# Mutating an antibody Fv against the UPF0250 protein HMPREF9465_00657

The starting design was an antibody Fv set across the strands and a helix of HMPREF9465_00657, a UPF0250 protein from Betaproteobacteria.

Target sequence: MNDNSKPQPDDLTPVMVFPMLNFPIKIMGLNQPEFPVAISELASGHFADFDKGTMTTALSKTGKYLALSIMVNAQSQEQLDNFYRALTAHPMVKVAL

Starting design: VH: QVQLVQSGAEVKKPGASVKVSCKASGYTSTHYSIHWVRQAPGQGLEWIGEFILNILIANYNEKFKSKATMTVDTSTNTAYMELSSLRSEDTAVYYCASLVRNDGAALLGYWGQGTLVTVSS VL: DIQMTQSPSSLSASVGDRVTITCSASSSDGFFYWYQQKPGKAPKLLIYDDTVLESGVPSRFSGSGSGTDYTFTISSLQPEDIATYYCQQYIIGDSTFGQGTKVEIK

Backbone model:
């Protein structure tokens, strides 16, 4: 019953299976040296085994924005939701995908 | 090629519901979001909300929180928006659009063709 | 909650004229986009990342500005530029379009 293609609200809401290892999250903010540090610290607070070495960075074409990629080991939907809520509330975070 | 193809036009009576679909194709990852935007006849664009595929979270414009419900079927790569308790003021073209991260840029550049929803007695 | 004020609401100009459209936002921290919309069509992205032209967009289109004030310019208006133009600011969880500027040839 993993294929819930029937058009019902409950069946159309994706269900994630945990633990999710090496789960990639992409984050964007202004290009400032505090931004990667802040995101690394935030991730460490939400994921006890977060590896700062998974973070990669890229600049936007104008150099105004930094695009970060991190990998986390997520144990539950609640853990991911809490991290996403923290990202959304963070003044340096402009996009999270 | 990234493409968004929407379901066809709908005519509904006040008080009914409608579910608009947006089939996405051509993506190479789940790091994108599907946005819903409406445009009433002769009016501007209004942002309804976004669904972030990678983490399966919806964010709504406060104006539309009690009106719209966004979902996704990942097995078919199809996004849905259901509008409830339809009123004549809900008559509009409804677009889906996608935001992708590409080379450090956030591009909100792929749009569906729009779905006209008409609410009339 | 982002508020956007776009002006003018409409303008009429001759082929070859410089056209300028402005957007002012209540917040300075979002990504800015400019769109062209022709009747019966979906909006087409012209400018993203505040000032960067999307691939295939003619160089007569440009965007400038920072903070809360942004300007969209058509350096030499062409007949095919007749459309309504919209700005948009986006931050995760919150987005707003400007009211639109209808551009016509006189």
């Amino acid at each position: 019953m993993n294929d819930n293609s029937k058009p019902q609200p409950d069946d159309l809401t994706p269900v994630m299976v945990f633990p999710m290892l090496n789960f990639p999250i992409k984050i964007m903010g202004l290009n400032q040296p505090e931004f990667p540090v802040a995101i690394s610290e935030l991730a460490s607070g939400h994921f006890a085994d977060f590896d700062k070495g998974t973070m990669t960075t890229a600049l936007s074409k104008t150099g105004k924005y930094l695009a970060l990629s991190i990998m986390v080991n997520a144990q539950s939907q609640e853990q991911l939701d809490n991290f996403y809520r923290a990202l959304t509330a963070h003044p340096m975070v402009k996009v999270a995908l | 090629q990234v493409q968004l193809v929407q379901s066809g036009a709908e005519v509904k009576k006040p008080g009914a519901s409608v579910k608009v679909s947006c089939k996405a194709s051509g993506y190479t990852s789940t790091h994108y979001s599907i946005h819903w935007v409406r445009q009433a006849p002769g009016q501007g664009l209004e942002w309804i909300g976004e669904f972030i595929l990678n983490i399966l979270i919806a964010n709504y414009n406060e104006k539309f929180k009690s009106k719209a419900t966004m979902t996704v079927d990942t097995s078919t790569n199809t996004a849905y928006m259901e509008l409830s308790s339809l009123r004549s003021e809900d008559t509009a073209v409804y677009y889906c659009a996608s935001l992708v991260r590409n080379d450090g840029a956030a591009l909100l550049g792929y749009w569906g063709q729009g779905t006209l929803v008409t609410v009339s007695s | 909650d982002i508020q956007m004020t776009q002006s003018p609401s409409s303008l009429s100009a001759s082929v070859g004229d410089r056209v300028t459209i402005t957007c002012s936002a209540s917040s300075s921290d979002g990504f800015f986009y400019w769109y062209q919309q022709k009747p019966g069509k979906a909006p087409k992205l012209l400018i993203y990342d505040d000032t960067v032209l999307e691939s295939g967009v003619p160089s007569r289109f440009s965007g400038s500005g920072s903070g809360t004030d942004y300007t969209f310019t058509i350096s030499s208006l062409q007949p095919e530029d007749i459309a309504t133009y919209y700005c948009q600011q986006y931050i995760i969880g919150d987005s707003t379009f400007g009211q639109g500027t209808k551009v016509e040839i006189k």

Structures were modelled, and each gain, loss or preservation of binding was assessed by computation rather than experiment. Numbering runs sequentially along each chain; binder residues are marked VH or VL, and unmarked residues belong to the target.

CDR-H2 lay against Phe23 and the helical Tyr84, while CDR-H1 and CDR-H3 met the strand residues Pro24, Lys26 and Met28 and the terminal Leu97. VL covered Tyr65 and the stretch from Lys94 to Ala96, with VL Asp29 and VL Asp50 forming salt bridges to Lys94 and Lys64, respectively.

## VH His31 to Leu

Changing VH His31 to Leu, in CDR-H1, gave a far poorer predicted binder. The histidine had hydrogen-bonded to the Pro24 backbone and rested against Pro24, Lys26 and Leu97. A leucine side chain cannot make that bond, but the mutant could not be placed reliably, leaving the cause uncertain.

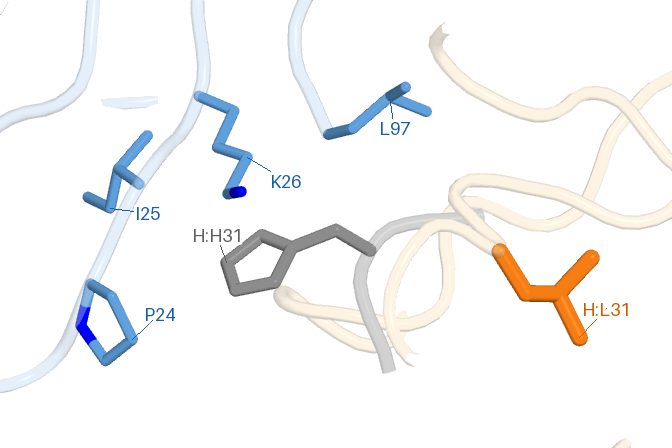
VH His31 to Leu, overlaid on the earlier pose near Pro24, Lys26 and Leu97, with the old side chain gray, the new one orange and target residues blue. Here and below, any dashes link polar atoms that lie close in one sampled model; the text counts only contacts that most of the models share.

## VL Tyr90 to Trp

The CDR-L3 mutation VL Tyr90 to Trp ranked far worse than the start. Both rings touched Val95, but VH His31 lost its bond to Pro24, and both it and VH Leu99 left Leu97. The bulkier indole may have disturbed the seating of the neighboring chain.

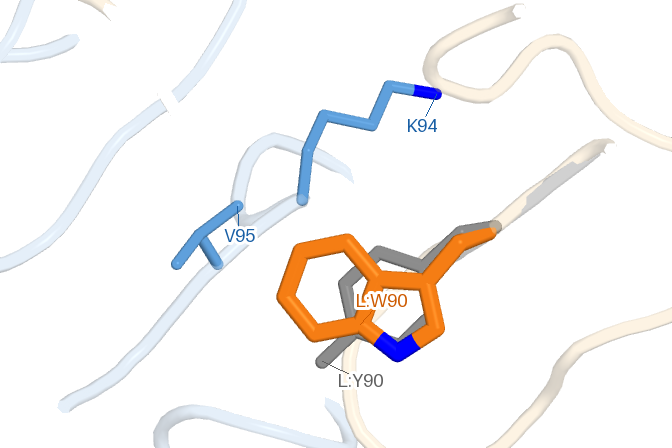
VL Tyr90 to Trp, beside Lys94 and Val95.

## VH Leu56 to Val and VH Asp103 to Glu

Together, VH Leu56 to Val and VH Asp103 to Glu left the ranking about level. The shorter valine in CDR-H2 kept Met16 but no longer reached Pro14, and either acid in CDR-H3 only grazed the target. VH Arg101 also lost contact with Ala67 and the Leu68 backbone. These contacts seemed dispensable, but the starting design remained the running best.

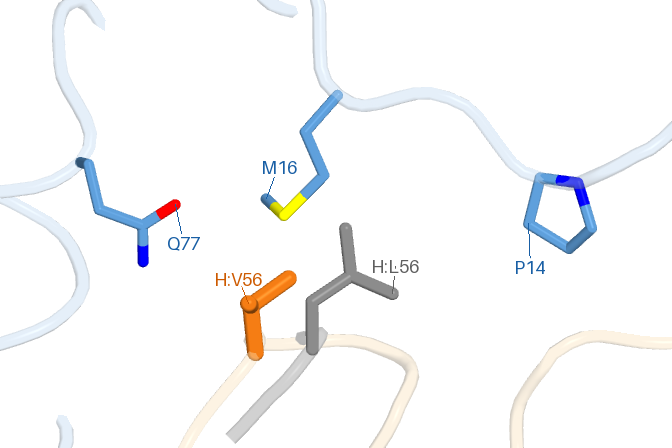
VH Leu56 to Val, with Pro14, Met16 and Gln77.

## VL Tyr48 to Asp and VL Ile92 to Trp

The mutant combining VL Tyr48 to Asp and VL Ile92 to Trp underperformed in silico and was dropped. The short framework aspartate lost the tyrosine's hydrogen bond to Lys61. In CDR-L3, tryptophan kept the backbone bond to Lys94 and still met Tyr84, Thr88 and Ala96, but no longer packed against Lys94 or Val95. The pose shifted, and either mutation could have been responsible.

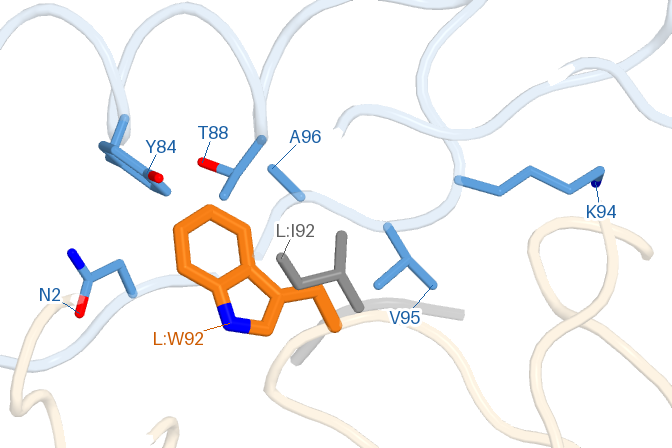
VL Ile92 to Trp, among Tyr84, Thr88, Lys94, Val95 and Ala96.

## VH Ser29 to Phe and VH Ile57 to Arg

Pairing VH Ser29 to Phe with VH Ile57 to Arg was computed to be favorable, and this mutant became the running best. VH position 29, in CDR-H1, made no lasting target contact in either form. In CDR-H2, isoleucine had leaned on Tyr84, whereas arginine reached Met1, Gln77 and Asp81 and formed a salt bridge with the last. VH Asn54 gained a hydrogen bond to Tyr84, while VH His31 let go of Pro24 and Lys26. Complementing the helix's negative charge is a plausible explanation, though neither mutation was tested alone.

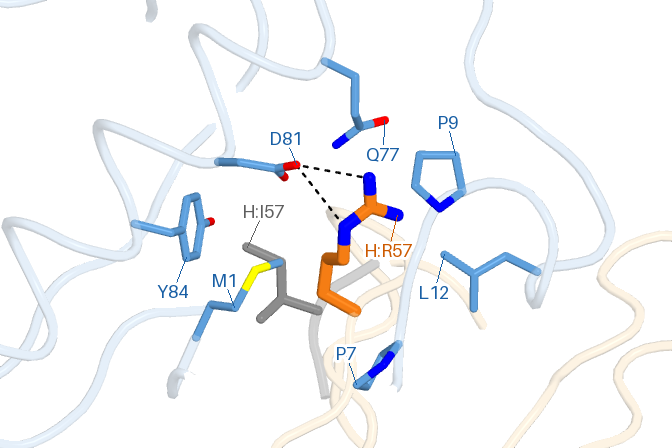
VH Ile57 to Arg, near Met1, Gln77, Asp81 and Tyr84.

## VL Asp49 to Gly

VL Asp49 to Gly, in CDR-L2, was computed to be strongly unfavorable. In the running best, the aspartate hydrogen-bonded to Ser60 and lay against Tyr65. Glycine offered only a backbone bond to Tyr65, the pose moved, and VL Phe31 lost Met28. Removing the side chain may have loosened the fit against this lysine-bearing target loop.

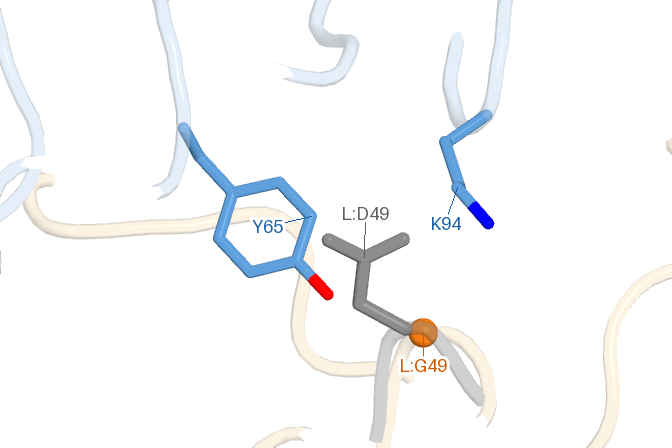
VL Asp49 to Gly, with the old binder overlaid on the new pose beside Tyr65 and Lys94.

## VL Asp49 to His

VL Asp49 to His also ranked far below the running best. No dependable pose emerged to compare with the aspartate's contacts at Ser60 and Tyr65. Since glycine and histidine both remove a negative charge, a compact acid may suit the neighborhood of Lys61 and Lys64.

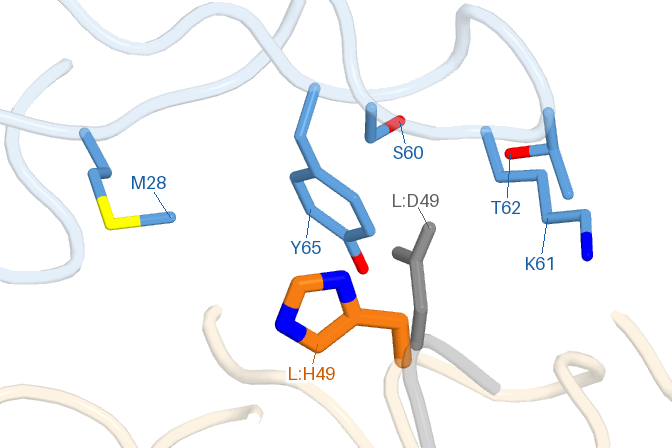
VL Asp49 to His, overlaid on the earlier pose near Ser60, Lys61 and Tyr65.

## VH Ile55 to Leu and VL Tyr90 to Met

A much poorer predicted binder resulted from VH Ile55 to Leu with VL Tyr90 to Met. Leucine preserved the CDR-H2 packing against Phe23 and Tyr84, while methionine gave up Val95. Nearby, VH Asn54 lost Tyr84 and Leu97, and VH Arg57 lost Gln77. Altered branching might have reshaped CDR-H2, but the two mutations' effects could not be separated.

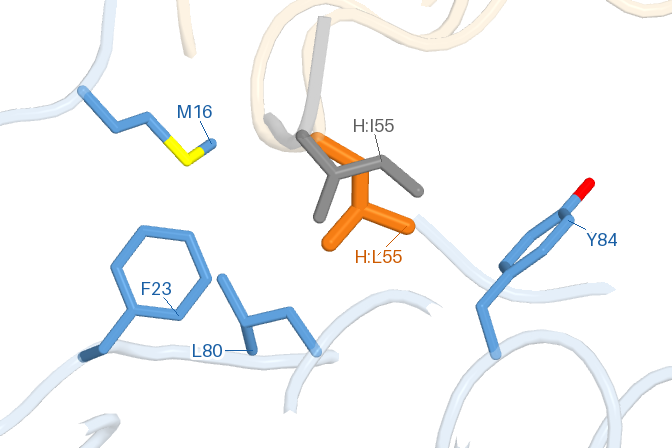
VH Ile55 to Leu, among Met16, Phe23, Leu80 and Tyr84.

## VH Arg101 to Leu

With VH Arg101 to Leu, the mutant outperformed the running best in silico and replaced it. The CDR-H3 arginine had held its positive charge close to Lys26. Leucine kept the packing against that lysine and added Met28, Val95 and Leu97, so it probably both relieved repulsion and covered a nonpolar patch. The gain came even though VL Asp49 lost its Ser60 bond, suggesting that this bond was not what made the aspartate valuable.

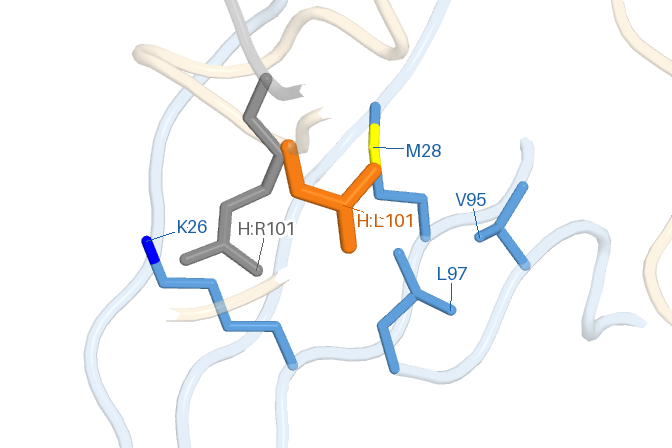
VH Arg101 to Leu, with Lys26, Met28, Val95 and Leu97.

## VL Gly30 to Tyr

VL Gly30 to Tyr made no appreciable difference to predicted binding and was not kept. Like glycine, the CDR-L1 tyrosine merely brushed Tyr65, so the added ring apparently found little surface to bury.

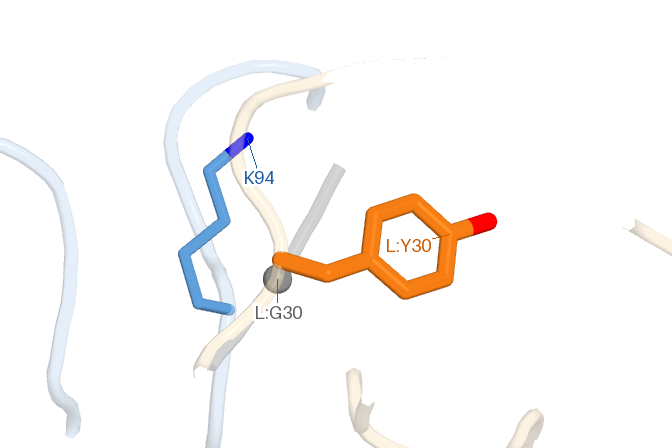
VL Gly30 to Tyr, near Lys94.

## VL Ser28 to Arg and VL Ile92 to Thr

The combination of VL Ser28 to Arg and VL Ile92 to Thr ranked alongside the running best, which stayed unchanged. Neither residue at VL position 28 in CDR-L1 engaged the target steadily. Threonine retained Thr88 and the Lys94 backbone bond, trading the rest of isoleucine's packing for a hydrogen bond to the Ala96 backbone. The polar gain may have offset the nonpolar loss.

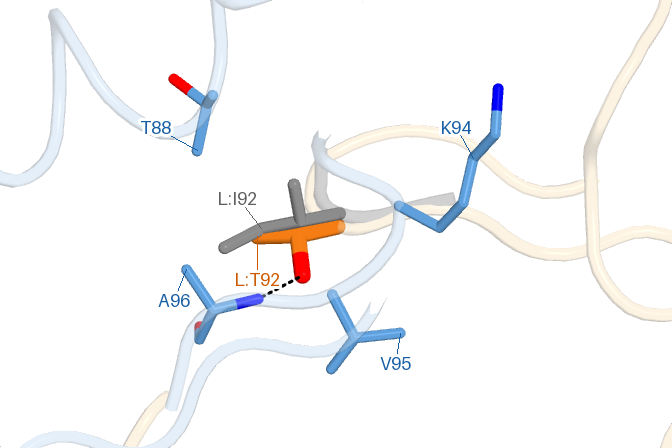
VL Ile92 to Thr, with Thr88, Lys94, Val95 and Ala96.

## VH Gly109 to Phe

VH Gly109 to Phe, in CDR-H3, produced a better predicted binder and was carried forward. Neither residue had a stable target contact. Elsewhere, VH Tyr32 met Leu97, the VH Ile55 backbone bonded to Gln77, and VH Arg57 packed against Asp81, while VH His31 and VH Ile52 lost contacts. The ring may have steadied the loop from within the Fv, but the contacts alone did not explain the gain.

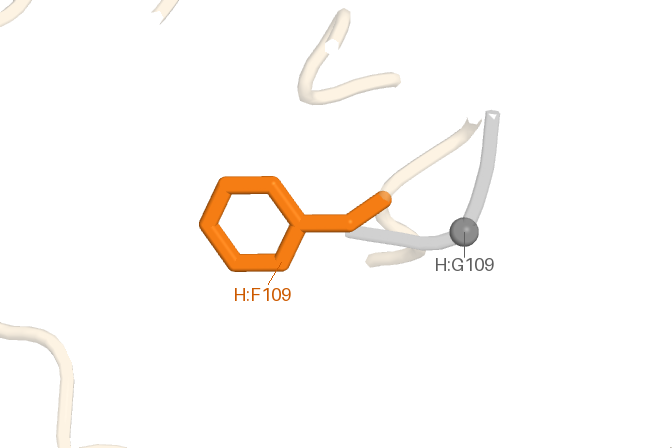
VH Gly109 to Phe, with no target residue close enough to be drawn.

## VH Gly104 to Asp

VH Gly104 to Asp was computed to be roughly neutral and was set aside. Both CDR-H3 residues skimmed Leu59, Ser60 and Lys61, and the acid formed no salt bridge with that lysine. Elsewhere, the bridge between VL Asp29 and Lys94 lapsed without evident cost.

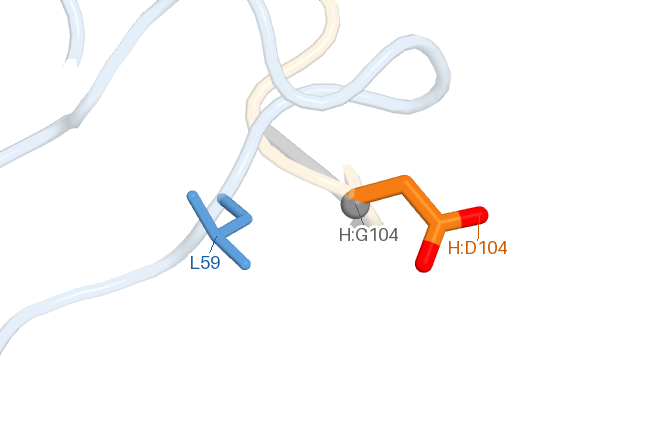
VH Gly104 to Asp, near Leu59.

## VL Tyr90 to Val

The ranking hardly moved with VL Tyr90 to Val, so the running best stood. Valine scarcely reached Val95, where tyrosine had packed, while VH Ile52 gained Tyr84 and VH Leu101 gained Ala67. In this background an aromatic ring was evidently unnecessary, so the earlier methionine mutant was hard to blame on losing Val95 alone.

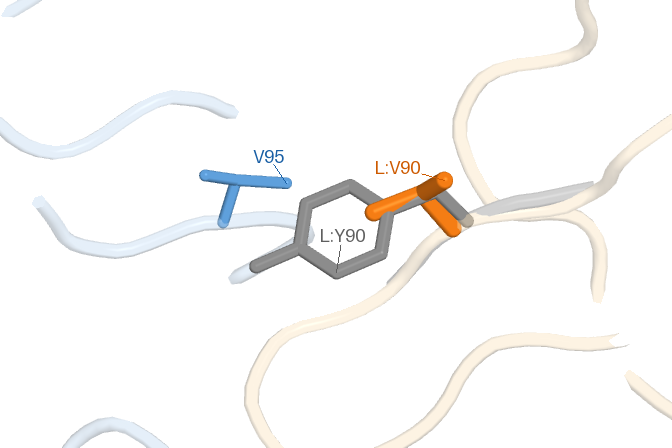
VL Tyr90 to Val, beside Val95.

## VL Gly30 to Val and VL Ile92 to Tyr

VL Gly30 to Val together with VL Ile92 to Tyr performed much like the running best in silico and was not adopted. Valine preserved glycine's backbone bond to Tyr65. Tyrosine lost Val95 but kept Thr88, Ala96 and the backbone bond to Lys94. Reliance on main-chain bonding may explain why both positions accepted different side chains.

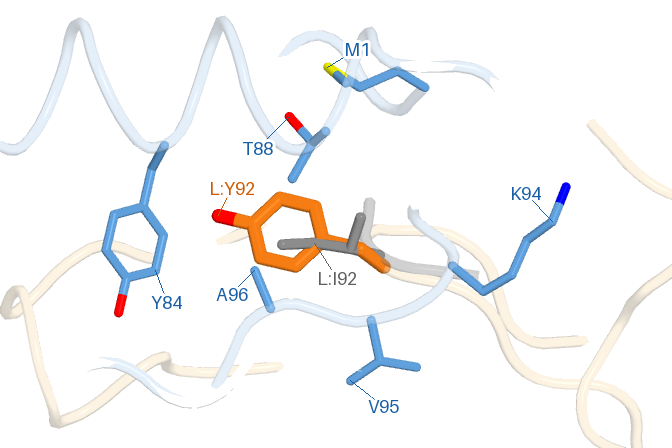
VL Ile92 to Tyr, among Tyr84, Thr88, Lys94, Val95 and Ala96.

## VH Ala58 to Leu

The mutant carrying VH Ala58 to Leu ranked worse and was discarded. Alanine had only grazed Met1, and leucine found no consistent partner. Its neighbor VH Arg57 stopped packing against Gln77 and Asp81, and VH Asn54 lost its Tyr84 bond, suggesting that the extra bulk unsettled CDR-H2 on the helix.

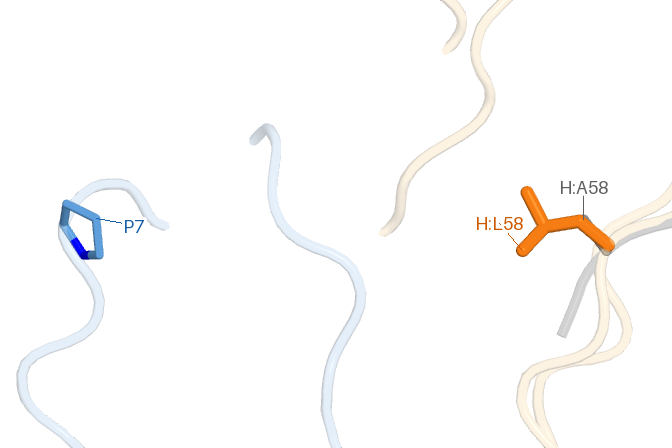
VH Ala58 to Leu, near Pro7.

## The final design and the target's preferences

The best design carried four VH mutations: Ser29 to Phe, Ile57 to Arg, Arg101 to Leu and Gly109 to Phe. It ranked far better than the start, and its interface was predicted with confidence.

Final design: VH: QVQLVQSGAEVKKPGASVKVSCKASGYTFTHYSIHWVRQAPGQGLEWIGEFILNILRANYNEKFKSKATMTVDTSTNTAYMELSSLRSEDTAVYYCASLVLNDGAALLFYWGQGTLVTVSS VL: DIQMTQSPSSLSASVGDRVTITCSASSSDGFFYWYQQKPGKAPKLLIYDDTVLESGVPSRFSGSGSGTDYTFTISSLQPEDIATYYCQQYIIGDSTFGQGTKVEIK

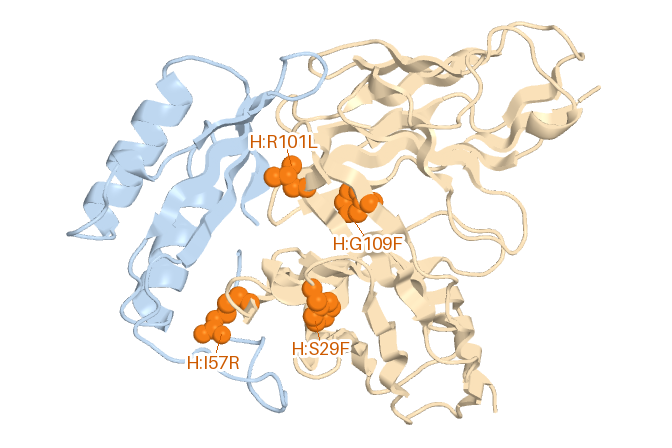
The final complex, with the target pale blue, the binder pale orange and side chains that differ from the start as orange spheres.

The predictions favored nonpolar cover for the strands around Met28, Val95 and Leu97, supplied by VH Leu101, VH Leu107 and VL Phe31. On the helix they favored hydrophobic VH Ile55 against Leu80 and Tyr84, polar VH Asn54 bonding to Tyr84, and positive VH Arg57 facing Asp81, although that arginine's benefit was seen only alongside VH Phe29. Acidic VL Asp29 and VL Asp50 complemented Lys94 and Lys64, while VL positions 30 and 92 contributed backbone bonds and tolerated varied side chains.

Residues without firm target contacts in the final model also counted: the predictions preferred Phe at VH 109, small Ala at VH 58 and, in earlier backgrounds, His at VH 31 and Asp at VL 49. They argued against replacing these, against tryptophan at VL 90, and against a positive charge beside Lys26.